Walking a nanobody across a greasy, charge-lined site

The chemical problem here is a mixed surface. The target offers greasy side chains, among them L42, V49, F67, I77, V80 and M116, but sets charged ones between and around them: E46, E76, K81, R110, E114 and R138. A binder has to cover the greasy parts without burying a charge that has no partner, or bringing like charges together.

The target is a methyl-accepting chemotaxis protein from Gammaproteobacteria, one of a family of receptors that let bacteria sense chemicals and steer towards or away from them; the sequence used may be a single domain.

Target sequence: MTLEDLFDRNYRAQPGTNPIRYNTRFDRYADEVLPAIQEPLLARSEALVYAIATTPDGYVPTHNRAFSQPPVGDPEIDKVKSRSKRLFNDRTGARCGSHERKVLLQTYSRDTGELMHDLSVPIMVGGRHWGGLRLGYRPEP

The binder is a nanobody, a single antibody domain that makes contact mainly through three loops, CDR1, CDR2 and CDR3.

Starting binder sequence: QVQLVESGGGLVQAGGSLRLSCAASGSISRPYLMGWYRQAPGKQRELVAAIEILGTIVYADSVKGRFTLSRDNAKNTVYLQMNSLKPEDTAVYYCNVISVREYWGQGTQVTVSS

This is the structural model for those sequences.
């Protein structure tokens, strides 16, 4: 896999998926390498809900294993259980992948009213900004 | 070893109600997904209802409006209230919890007679 492949930002929709899933030229590499980085980070604290890499556009090639179930074709089920290869491009998601600060802490409300903290750091590859690493956690009640 | 223990299954007439409970025998850290699957003879296991760690609940279309999932976080216990039961709901119901490991219960039989 080339460096050019890793910076592929041409997200090609997978026909018939809902929520829509995408592909890039780096998907296979991400699936091979990211779990070994992401899963130990997730395991470091009981408060963490996710630990995932994202591109500046909010594309998550490889979500945490618990949320990387194969799609079953039911959109309501798949949006919860099958979260790899999706664009999460809401305001928080877009900032997580696009910022170049040392650390960005964001607090946002879910539509159910629950507060979430998202801590993100840039991922640099070969001196170029690739995206961000997101650590999501619930604040203390 | 942590085990999931289902209760509340049984025989009921069509139109009746049952409440399934699933309790862990010990502590399960970070239950990302908790819920119920069912499997009828000759069919594949299918999701009935699940709740994710942030509180979102999903239901299979076939049970929406009739079944209600709830959770007691203090006890890591999940409940399935099944109302307006139909013969098509007859199946073995399995509790499932996905954390850093995946846990399944032994299953509880639900039989709905016409």

Structures and outcomes alike are computed, not measured: each effect comes from comparing how a structure prediction model scores the interface before and after a change. Whether any of these designs really binds is unknown. Each step starts from the working design, the best one so far.

Step 1. The mutation is Y32P, in CDR1. The modelled interface deteriorates, and Y32 stays. In the working design, Y32 lies against the target's L42, A66 and F67, a greasy patch that suits an aromatic ring. The model does not place P32 reliably, so it has no new contacts to compare. A likely reason for the loss is that proline is smaller and has no ring to cover that patch.

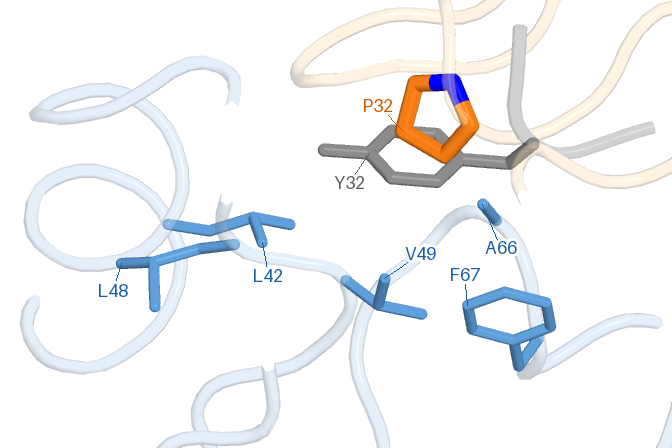
Y32P in close-up, with the old side chain in gray, the new one in orange and target residues including L42, A66 and F67 in blue. These views use one predicted model apiece and draw its polar contacts as dashes; the text follows the consensus of the predictions, so the two can differ.

Step 2. Two neighbouring CDR1 residues change together, S29P/R30V. The pair comes out behind in the prediction, and neither mutation is kept. Before the change, S29 hydrogen-bonds to the target's E46, while the R30 side chain bonds to the backbone of A43 and S45 and rests against A43 and E46. Neither new side chain can hydrogen-bond, which probably costs the design here. The pair cannot show which mutation matters more.

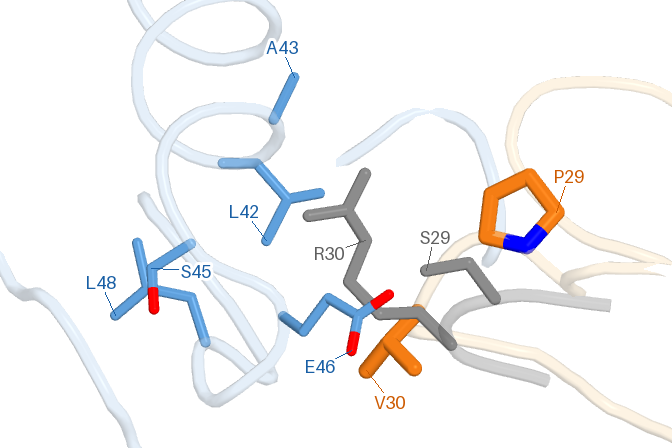
S29P/R30V laid onto the earlier pose, near target residues A43, S45 and E46.

Step 3. In CDR2, the mutation is L54Y. It is predicted to be damaging, so L54 remains. This leucine sits among the target's V49, R110, M116 and R138, touching both greasy side chains and the carbon-rich stretches of charged ones. Y54 has no dependable placement. Tyrosine is much bulkier, and the pocket that holds leucine may not have room for it.

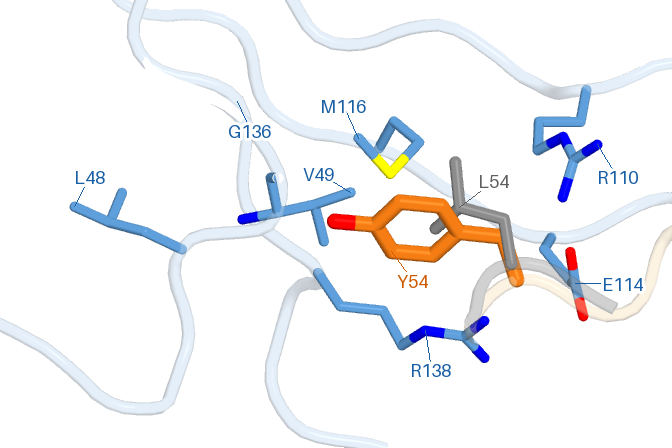
L54Y laid onto the earlier pose, near target residues V49, R110, M116 and R138.

Step 4. T56E/V58Y changes two CDR2 positions at once. The predicted effect is negative, and the working design is unchanged. T56 makes only slight contact with the target's V80 and R110, whereas V58 is packed against E76 and V80. A glutamate near R110 might look attractive, but the model settles on no clear position for either new side chain. The larger tyrosine may crowd the small space that valine fills, though the two mutations were not separated.

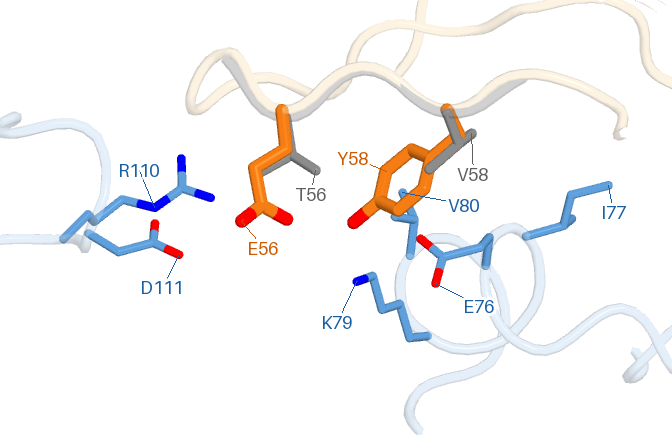
T56E/V58Y laid onto the earlier pose, near target residues E76, V80 and R110.

Step 5. R30L tests CDR1 position 30 alone. The result is a predicted loss, and R30 is retained. The arginine's bonds to the backbone of the target's A43 and S45 are at stake again, as is its contact with E46. Leucine has comparable bulk but neither charge nor hydrogen-bonding groups, which probably explains the drop.

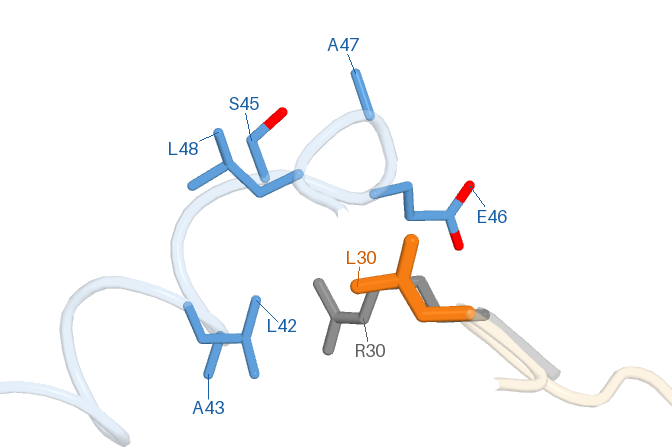
R30L laid onto the earlier pose, near target residues A43, S45 and E46.

Step 6. The mutation is T56I, in CDR2. The modelled interface improves, and I56 joins the working design. Where T56 made only slight contact with V80 and R110, I56 now packs against the target's E114. There is a price elsewhere: R30 loses its bond and its contact with A43, and V58 loses its contact with E76. Isoleucine's larger greasy surface probably outweighs these losses, perhaps by covering the carbon part of E114.

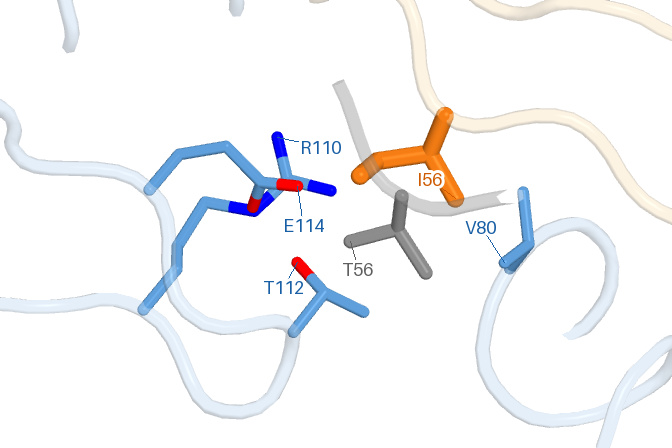
T56I in close-up, with target residues V80, R110, T112 and E114.

Step 7. L33I in CDR1 is combined with L54K in CDR2. The pair is predicted to be strongly damaging, and both leucines stay. L33 had been resting on the target's K81, and L54 on V49, E114 and R138. Neither replacement is placed with confidence. K54 would bring a positive charge towards R138 and R110, a plausible source of trouble, but the share owed to L33I is unknown.

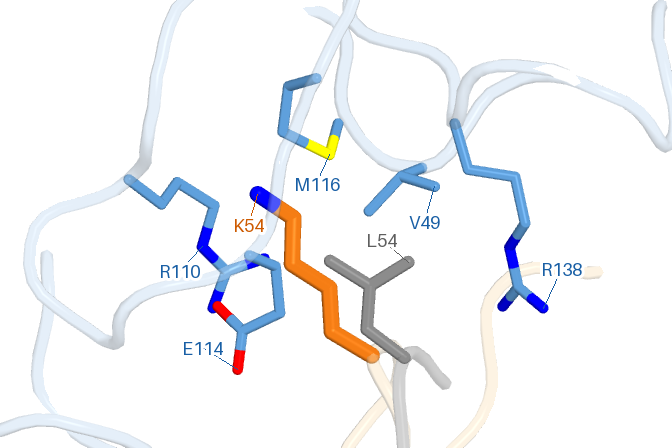
L54K, one of the two mutations, laid onto the earlier pose near target residues V49, R110, E114 and R138.

Step 8. The mutation is I53L, in CDR2. It falls far behind in the prediction, and I53 is kept. I53 packs against the target's V49, and its backbone hydrogen-bonds to R138. Leucine is equally greasy and has the same number of atoms, so the contacts do not explain so large a loss; L53 simply lacks a trustworthy position.

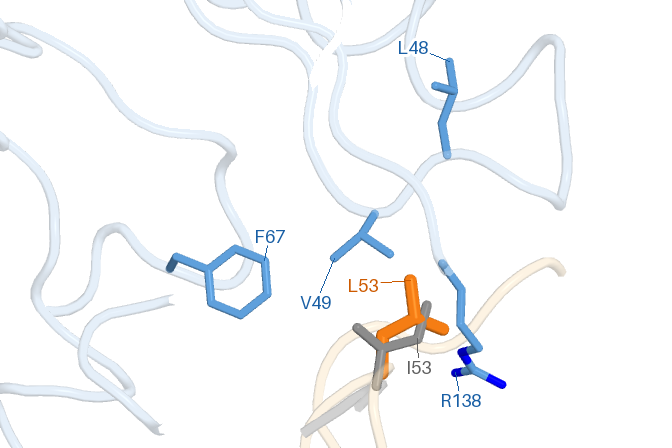
I53L in close-up, with target residues V49, F67 and R138.

Step 9. R30D in CDR1 comes with I98Y in CDR3. The predicted loss is large, and both original residues remain. R30 bonds to the backbone of the target's E46 and lies against that residue, while I98 covers A66. An aspartate at position 30 would put a negative charge beside E46, which probably hurts. I98Y may contribute too, but it was not tried alone.

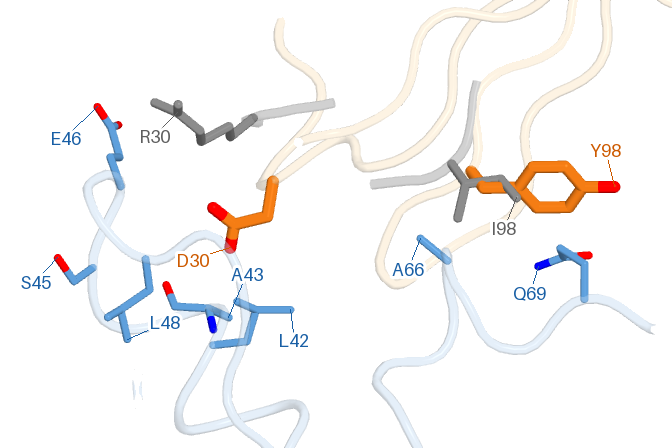
R30D/I98Y laid onto the earlier pose, near target residues E46 and A66.

Step 10. Two adjacent CDR2 residues change, E52D/I53L. The pair comes out ahead in the prediction, and both mutations are carried forward. E52 had touched the target's F67 and V80 while sitting near the like charge of E114. D52 keeps the F67 contact without that clash. L53 holds on to V49 and adds F67, although the backbone bond to R138 is not seen in this model. The shorter acid may ease repulsion from E114. I53L did badly beside E52, so its effect depends on its neighbour; E52D was never tested alone.

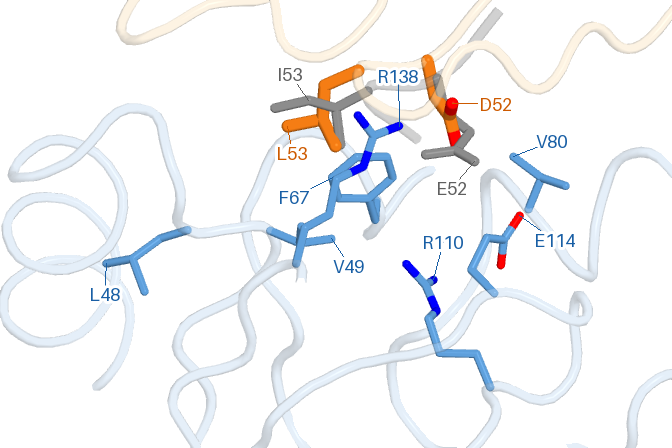
E52D/I53L in close-up, with target residues V49, F67, V80 and E114.

Step 11. V58L returns to a CDR2 position seen earlier. The modelled interface deteriorates sharply, and V58 stays. The valine packs against the target's I77 and V80, and leucine, though just as greasy, finds no settled place there. Since leucine is only slightly larger, a tight fit around this position is the likeliest reading.

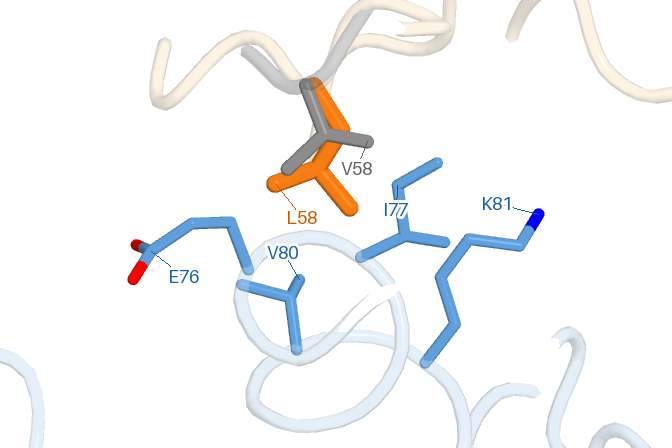
V58L laid onto the earlier pose, near target residues I77 and V80.

Step 12. The mutation is R30K, in CDR1. Despite keeping the positive charge, it is predicted to be far worse, and R30 is retained. By now the arginine side chain bonds to the backbone of four target residues, L42, S45, E46 and L48. Lysine has fewer hydrogen-bonding groups and probably cannot replace that network, so charge alone does not seem to be enough.

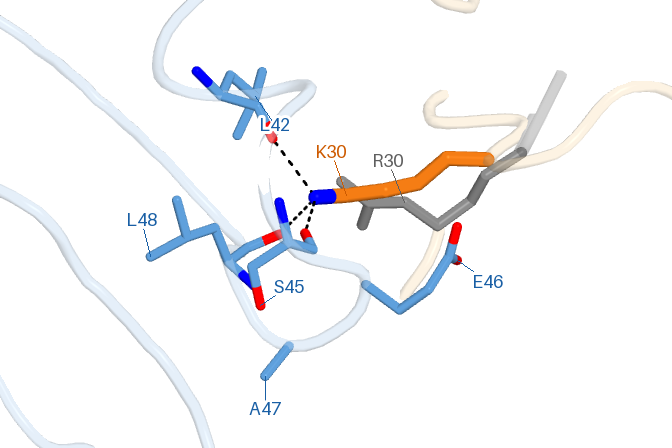
R30K in close-up, with target residues L42, S45, E46 and L48.

Step 13. L33M is a mutation in CDR1. It brings a large predicted gain, and M33 enters the working design. L33 touched the target's A66 and F67; M33 keeps F67 and exchanges A66 for K81. Methionine's longer, more flexible side chain may suit this spot, but a one-for-one swap of contacts does not account for the size of the gain.

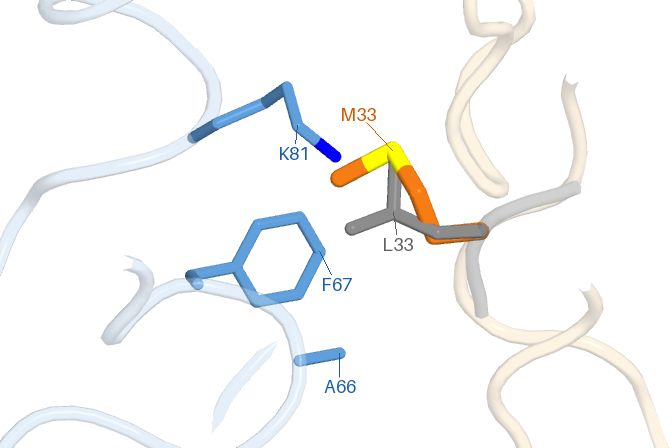
L33M in close-up, with target residues A66, F67 and K81.

Step 14. In CDR2, the mutation is D52W. The predicted effect is strongly negative, and D52 stays. D52 is modelled against the target's F67, where an aromatic partner might seem welcome, yet W52 has no reliable placement. Tryptophan is far larger than aspartate, and there is probably too little space for it.

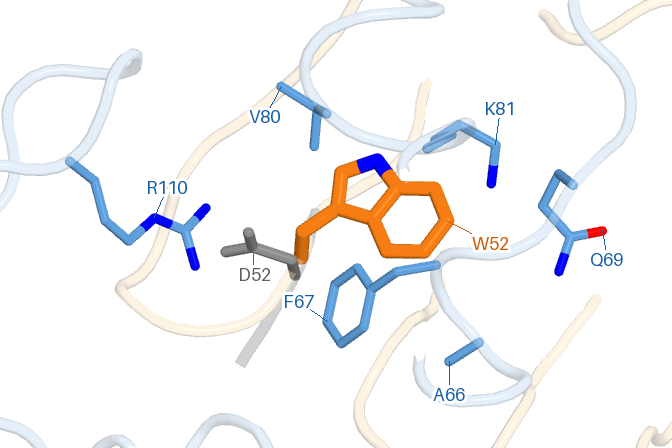
D52W laid onto the earlier pose, near target residues F67, V80 and R110.

Step 15. Y32R in CDR1 is paired with D52E in CDR2. This combination ranks behind the working design, and neither mutation is kept. R32 bonds to the backbone of the target's L42 and L48 and still touches L42, but the contact with A66 is gone. E52 regains V80 and forms a salt bridge with R110, while again sitting near E114. Elsewhere M33 gains A66, R30 loses its bond to L48, and L54 loses M116. The new bonds may be partly a trade, since R32 takes up L48 as R30 lets it go. The two mutations cannot be judged separately.

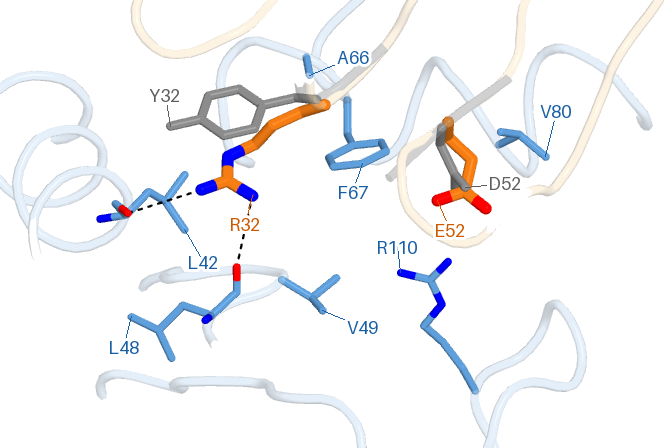
Y32R/D52E in close-up, with target residues L42, A66, F67 and R110.

The best design overall is therefore the one reached at step 13, which carries L33M, E52D, I53L and T56I. Its predicted interface is confident and ranks far ahead of the start.

Final binder sequence: QVQLVESGGGLVQAGGSLRLSCAASGSISRPYMMGWYRQAPGKQRELVAAIDLLGIIVYADSVKGRFTLSRDNAKNTVYLQMNSLKPEDTAVYYCNVISVREYWGQGTQVTVSS

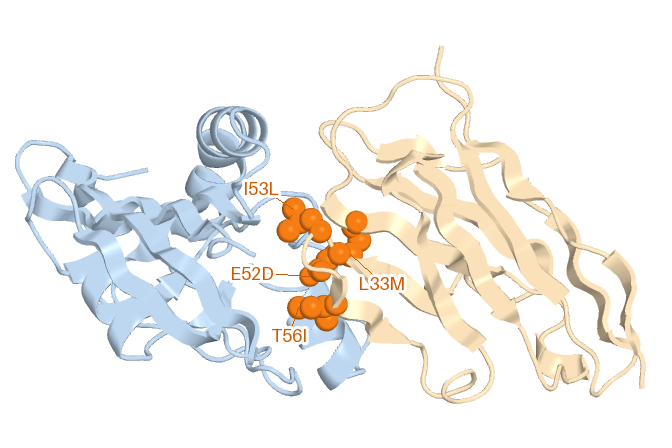
The whole final complex, with the target in pale blue, the binder in pale orange and the side chains that differ from the start as orange spheres.

What this target wants from a binder, as far as the predictions favor anything, is a closely fitted greasy surface with polar groups at a few exact places. Position 30 calls for arginine: lysine and leucine each fail alone, and valine and aspartate fail in pairs. Position 32 favors tyrosine's aromatic ring over proline, and probably over arginine. Position 33 favors methionine, next to F67 and K81.

In CDR2, the predictions favor leucine at 54 and valine at 58, with larger side chains at 58 best avoided. Position 56 does well with greasy isoleucine; glutamate there was tried only alongside V58Y, so its own effect is open. Position 52 suits a short acid and rejects tryptophan, while the case against glutamate is less certain. Leucine at 53 looks useful only together with aspartate at 52, a reminder that neighbouring residues should be judged as a pair. I98 covers A66 in CDR3, but its one replacement was tested alongside R30D, so what that position needs remains unsettled.

The broad cautions are to avoid extra bulk where the fit is close, to keep negative charge away from E46 and E114, and not to assume that a similar side chain will behave similarly.